The binder covers a mostly helical surface of an ArpU family phage transcriptional regulator from Pediococcus. This surface joins an arginine-rich helix, neighbouring loops and helices from later in the chain. The binder is an antibody Fv with a heavy chain (HC) and a light chain (LC). Every gain or loss in binding is a computed judgement of a predicted structure, and nothing is measured.

Target sequence: MDVMTLPKLNEKATGNQVKDFFRREYPRIARLAGKNPTELKSTNIDDMPRAPQYGNHVEDNVIEFSNNQLEYLRVVNAIKGCSMISQQIILYDLIQGYNVGWVSAALKYSPQRYNDLKKYAMNEFADTYEYWSGEDLHVYF

Starting design: VH: QITLKESGPTLVKPTQTLTLTCTVSGFLLTDSGVHWIRQPPGKALEWLGVILPFGDTHYNAAFMSRLTITKDNSKNQVVLTMNNMDPVDTATYYCARSGDRTNALGYWGQGTLVTVSS VL: DIQMTQSPSSLSASVGDRVTITCKASQDIDDYLAWYQQKPGKAPKLLIYDADKRETGVPDRFSGSGYGTDFTFTISSLQPEDIATYFCQQYLSYPETFGQGTKLEIK

Numbering runs sequentially along each chain and follows no antibody scheme. Residues marked HC or LC are the binder's, and unmarked ones are the target's. In the starting model, CDR-H1 lies against P27 and R31, CDR-H2 against T38, G97 and Y98, and CDR-H3 against D20 and R23. The LC loops cover N99, V100, G101, P111 and N115. Each variant is made from the running best, initially this design, and compared with it.

## Variant 1: LC Y94->T

LC Y94->T, in CDR-L3, gives a large predicted loss. The tyrosine rests on N99 and hydrogen bonds to its backbone, whereas the threonine variant cannot be placed reliably on the target. Threonine keeps a hydroxyl but probably holds it too near the main chain to serve the same purpose. The starting design remains the running best.

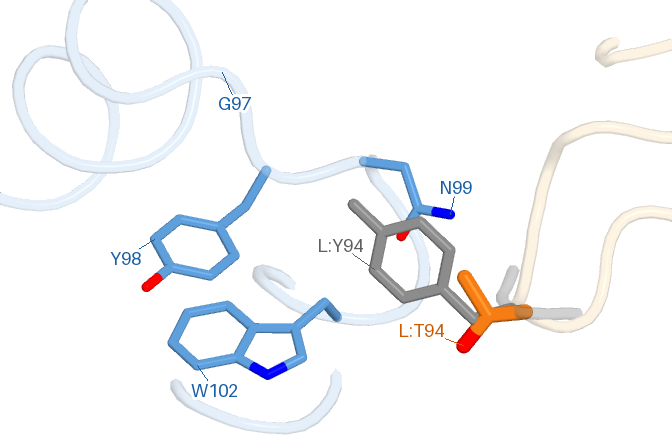
LC Y94->T laid onto the earlier pose beside G97, Y98, N99 and W102, with the old side chain gray, the new one orange and the target's residues blue. Here and below, any dashes link polar atoms that lie close in one sampled model; only those that persist from model to model count as bonds in the text.

## Variant 2: LC D30->L

A predicted gain follows from LC D30->L in CDR-L1. The aspartate hydrogen bonds to N115, and the leucine gives this up to lie against P111 and Q112. A proline ring and the methylene groups of glutamine offer nonpolar surface, which plausibly suits leucine better than a carboxylate that is costly to strip of water. This variant becomes the running best.

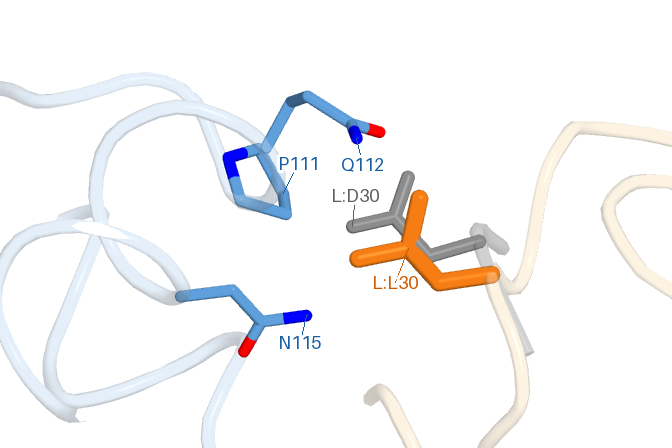
LC D30->L with target residues P111, Q112 and N115.

## Variant 3: LC L92->F

LC L92->F, in CDR-L3, leaves predicted binding about the same. Like leucine, phenylalanine touches V100 and P111 and keeps a main-chain hydrogen bond with the backbone of G101. It adds packing against G101, and LC L30 now reaches N115, but the hydrogen bond from the binder's backbone to N99 disappears. These changes may offset one another, and leucine is retained.

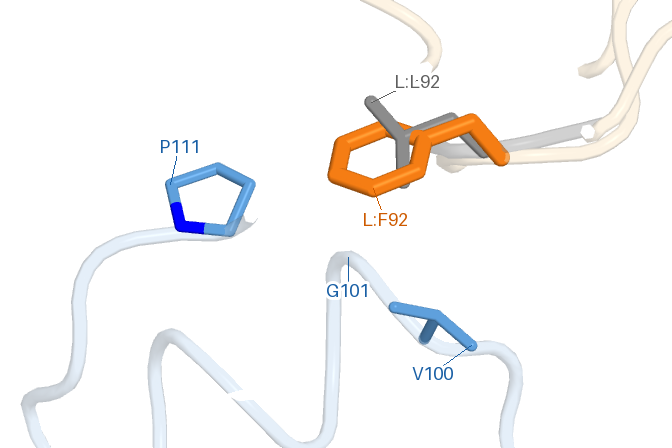
LC L92->F with target residues V100, G101 and P111.

## Variant 4: LC S93->I

At the next CDR-L3 position, LC S93->I brings a predicted loss. Both serine and isoleucine only graze N99 and G101. The difference appears next door, where LC Y94 loses its hydrogen bond to the N99 backbone and the contact with W102 that it has in the running best. The bulkier, beta-branched side chain may shift the loop and displace its neighbour, so a residue with little contact of its own can still matter. Serine stays.

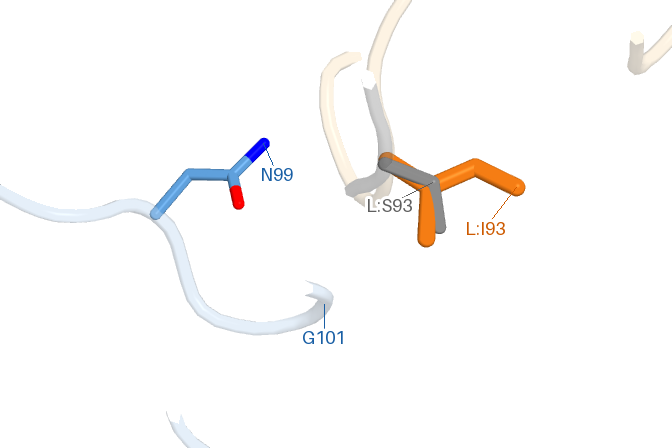
LC S93->I with target residues N99 and G101.

## Variant 5: HC T102->S

The prediction is essentially unchanged by HC T102->S in CDR-H3. Either residue makes only marginal contact with R23, which suggests that the methyl group of threonine contributes little here. The mutation is not carried forward.

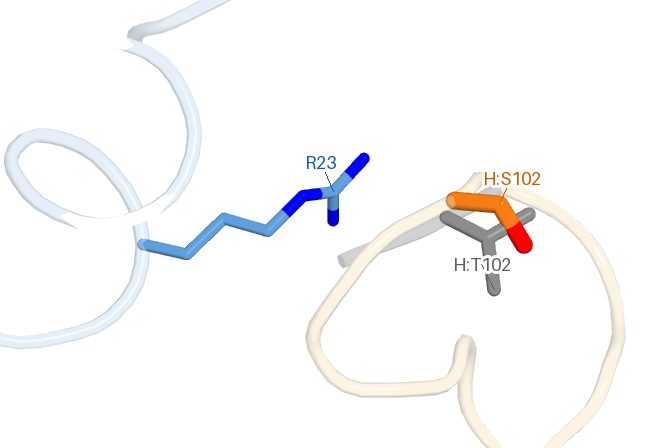
HC T102->S beside target residue R23.

## Variant 6: LC Y94->Q

LC Y94->Q results in a large predicted loss. Tyrosine bonds to the N99 backbone while lying against N99 and W102, and with glutamine the model finds no dependable binding arrangement. An amide can form hydrogen bonds, but on a flexible chain it is probably a poor substitute for a hydroxyl held by a rigid ring. The running best keeps its tyrosine.

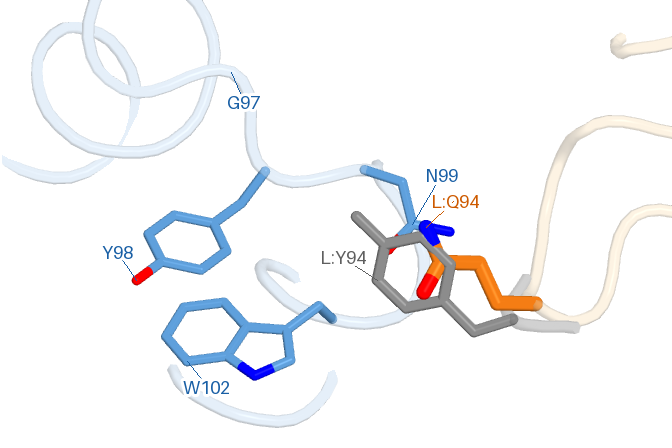
LC Y94->Q with target residues G97, Y98, N99 and W102.

## Variant 7: LC Y94->N

With LC Y94->N, the outcome is a predicted loss. Asparagine makes a hydrogen bond to N99, but the tyrosine's bond to the target backbone and its packing against N99 and W102 are gone. The backbone of LC L92 also loses its bond to N99. A short polar side chain appears to replace only part of what tyrosine provides, and the variant is set aside.

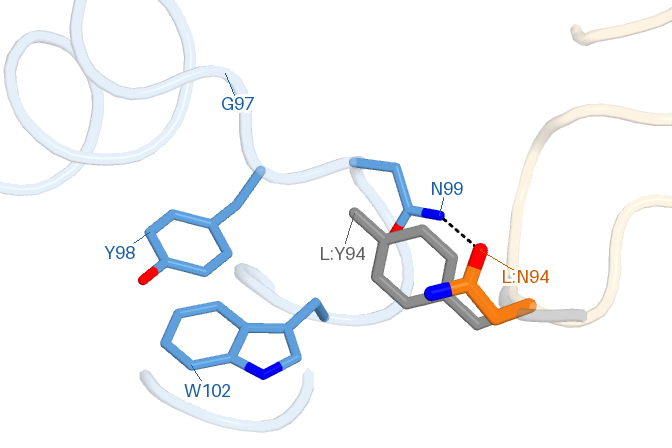
LC Y94->N with target residues G97, Y98, N99 and W102.

## Variant 8: LC Y94->F

A large predicted loss accompanies LC Y94->F. Phenylalanine keeps the ring that lies against N99 and W102 and lacks only the hydroxyl, yet the complex is no longer modelled with confidence. This points to the hydrogen bond with the N99 backbone as an important part of the tyrosine's role in this pose. The running best is unchanged.

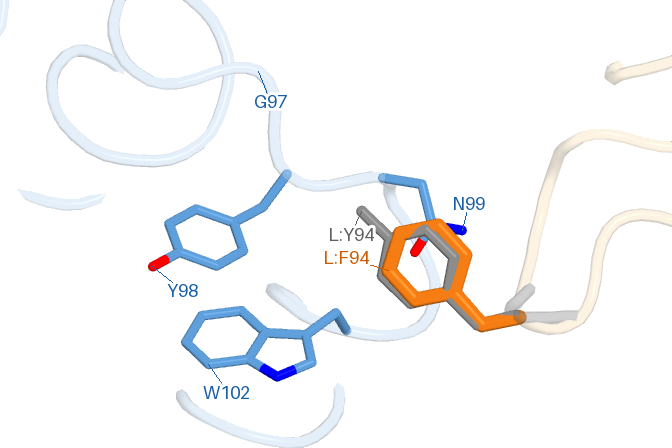
LC Y94->F laid onto the earlier pose, with target residues G97, Y98, N99 and W102.

## Variant 9: LC L30->G

In CDR-L1, LC L30->G causes a large predicted loss. Glycine removes the side chain that covers P111 and Q112, and the binder's placement becomes uncertain. Both the missing packing and a more flexible loop could contribute, and this variant does not separate them. Leucine is kept.

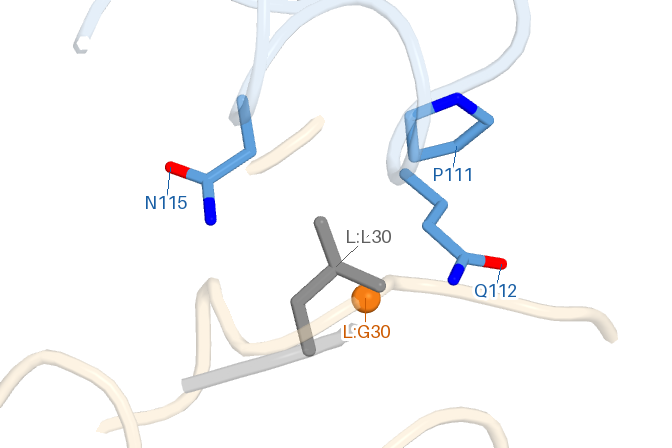
LC L30->G with target residues P111, Q112 and N115.

## Variant 10: LC Y94->L

LC Y94->L shows neither a clear predicted gain nor a loss. The binder adopts a different pose, however, in which leucine touches M84 in place of the tyrosine's partners N99 and W102. The level result therefore describes another arrangement and is no evidence that leucine can do the tyrosine's job at the original site. The mutation is not adopted.

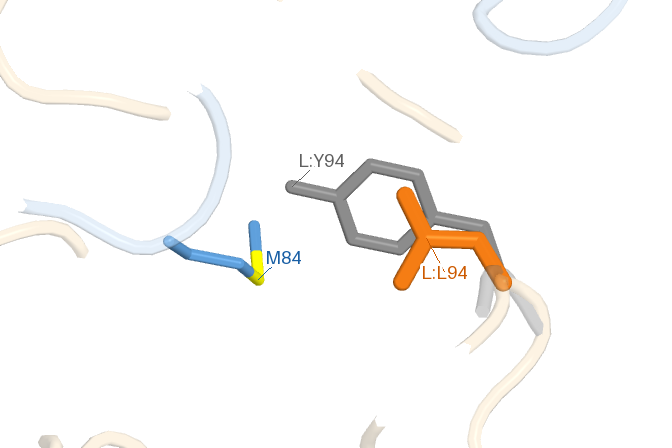
LC Y94->L beside target residue M84, with the old binder laid onto the new pose.

## Variant 11: HC F54->N

HC F54->N, in CDR-H2, yields a predicted gain. Phenylalanine lies against T38 and Q96, while asparagine keeps the T38 contact and hydrogen bonds to Q96 and Y98. Its neutral amide can both donate and accept, which probably matches these polar neighbours better than a nonpolar ring does. The improvement comes even though HC R101 stops packing against D20. The variant becomes the running best, with LC L30 still in place.

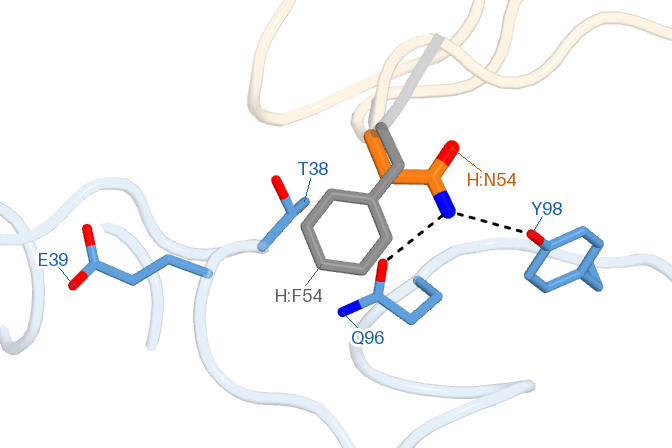
HC F54->N with target residues T38, E39, Q96 and Y98.

## Variant 12: HC D100->Y

In CDR-H3, HC D100->Y produces a predicted gain. The aspartate of the running best hardly reaches R23, whereas tyrosine lies against both R23 and R24. The loop also engages more broadly, as HC R101 settles against N16 and D20 and the backbone of HC T102 hydrogen bonds to R23.

An acid might seem the natural partner for arginines, but this aspartate forms no salt bridge with them. Their long chains and flat guanidinium groups also make good surfaces for an aromatic ring, which may explain the result. The mutation joins the running best.

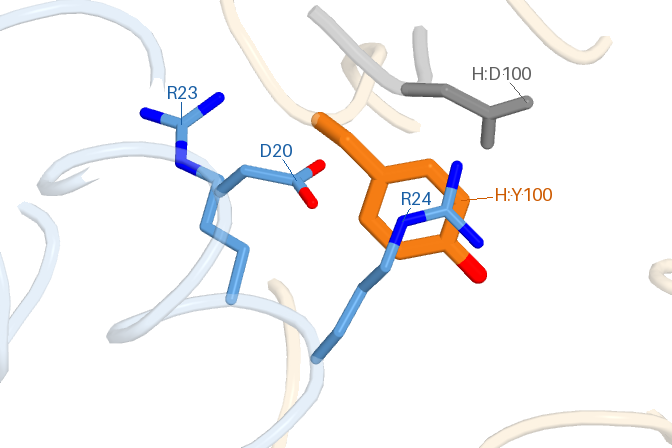
HC D100->Y with target residues D20, R23 and R24.

## Variant 13: LC Y32->L

LC Y32->L, in CDR-L1, leads to a large predicted loss. The tyrosine sits against V100 and N115 and hydrogen bonds to the latter, while the leucine variant has no trustworthy pose. Leucine is shorter, not aromatic and unable to hydrogen bond through its side chain, so hydrophobic character alone seems insufficient. Tyrosine remains.

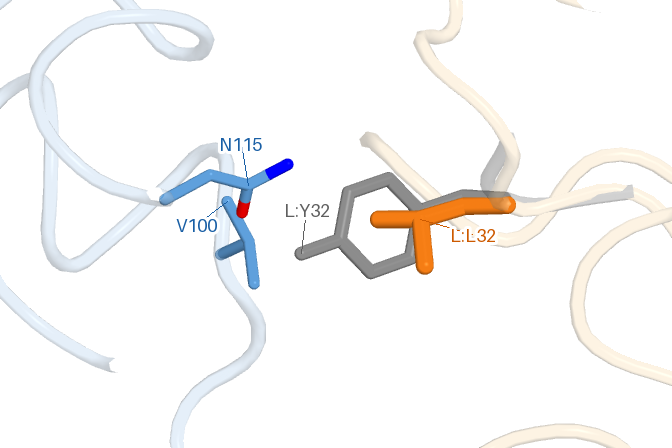
LC Y32->L laid onto the earlier pose, with target residues V100 and N115.

## Variant 14: HC T30->V

Predicted binding holds about level with HC T30->V in CDR-H1. Threonine contacts N36 and P37, and the similarly shaped valine contacts only P37. Neither the hydroxyl nor the N36 contact appears to count for much, and the running best keeps threonine.

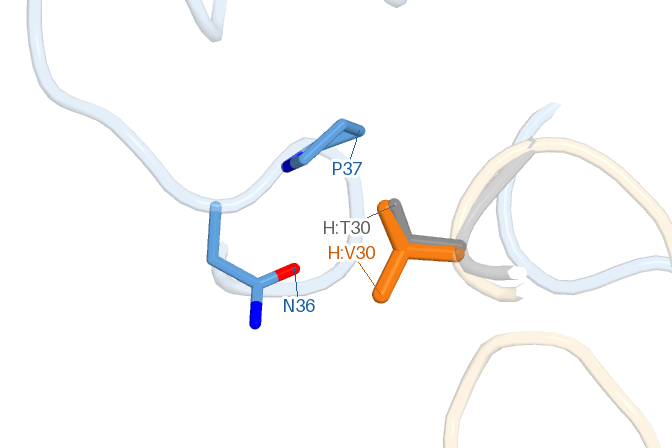
HC T30->V with target residues N36 and P37.

## Variant 15: LC L30->I

LC L30->I makes little difference to the prediction. Isoleucine covers P111 and Q112 as leucine does, suggesting that this patch accepts an aliphatic side chain of this size with either branching pattern. Leucine stays in the running best.

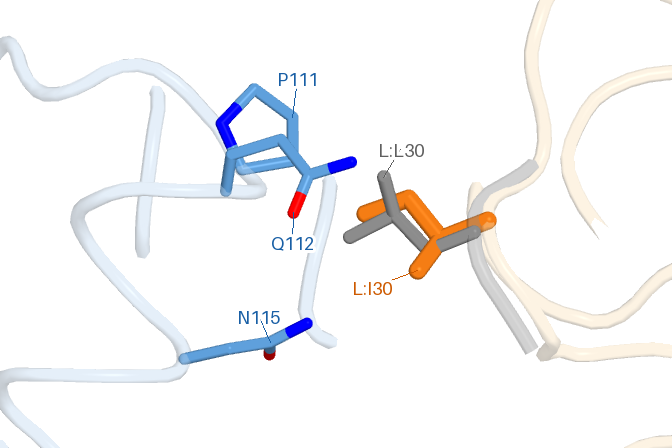
LC L30->I with target residues P111, Q112 and N115.

## Variant 16: HC N54->D

For HC N54->D in CDR-H2, the result is a large predicted loss. Asparagine touches T38 and hydrogen bonds to Q96 and Y98, but the aspartate variant is modelled in another pose, with a salt bridge to R113. Aspartate has nearly the same shape, so its charge or its lack of a hydrogen bond donor probably disfavors the original site. Asparagine is retained.

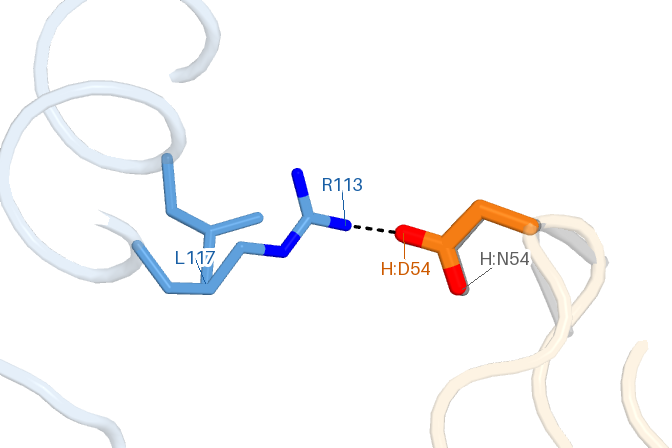
HC N54->D with target residues R113 and L117, with the old binder laid onto the new pose.

## The resulting design

The overall best design carries LC D30->L / HC F54->N / HC D100->Y. It shows a large predicted gain over the start, and its interface is modelled with confidence.

Final design: VH: QITLKESGPTLVKPTQTLTLTCTVSGFLLTDSGVHWIRQPPGKALEWLGVILPNGDTHYNAAFMSRLTITKDNSKNQVVLTMNNMDPVDTATYYCARSGYRTNALGYWGQGTLVTVSS VL: DIQMTQSPSSLSASVGDRVTITCKASQDILDYLAWYQQKPGKAPKLLIYDADKRETGVPDRFSGSGYGTDFTFTISSLQPEDIATYFCQQYLSYPETFGQGTKLEIK

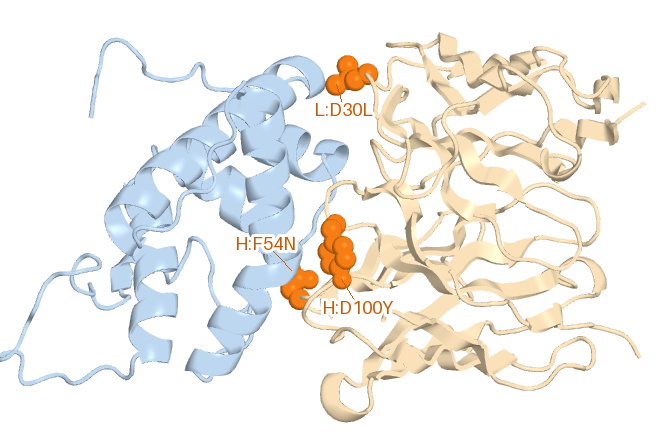
The whole final complex, with the target pale blue, the binder pale orange and the side chains that differ from the start as orange spheres.

## What this target wants from a binder

On the LC side, the predictions favor tyrosines that combine packing with a hydrogen bond: LC Y94 at N99 and W102, and LC Y32 at V100 and N115. No replacement tried at LC position 94 preserves both the pose and the predicted binding. LC position 30 does best with leucine or isoleucine over P111 and Q112. LC position 92 accepts leucine or phenylalanine, both of which keep the backbone pairing with G101.

On the HC side, the predictions favor a neutral amide at position 54, facing Q96 and Y98, and tyrosine over aspartate at position 100, against R23 and R24. HC positions 30 and 102 tolerate the conservative mutations tried but gain nothing from them.

The models argue against replacing either of those LC tyrosines, even with phenylalanine at LC position 94. They also disfavor glycine at LC position 30, isoleucine in place of the small LC S93, and aspartate at HC position 54. Overall, they favor side chains that cover the target's surface and make neutral hydrogen bonds, and at each mutated position where aspartate is compared, a suitable uncharged residue ranks higher.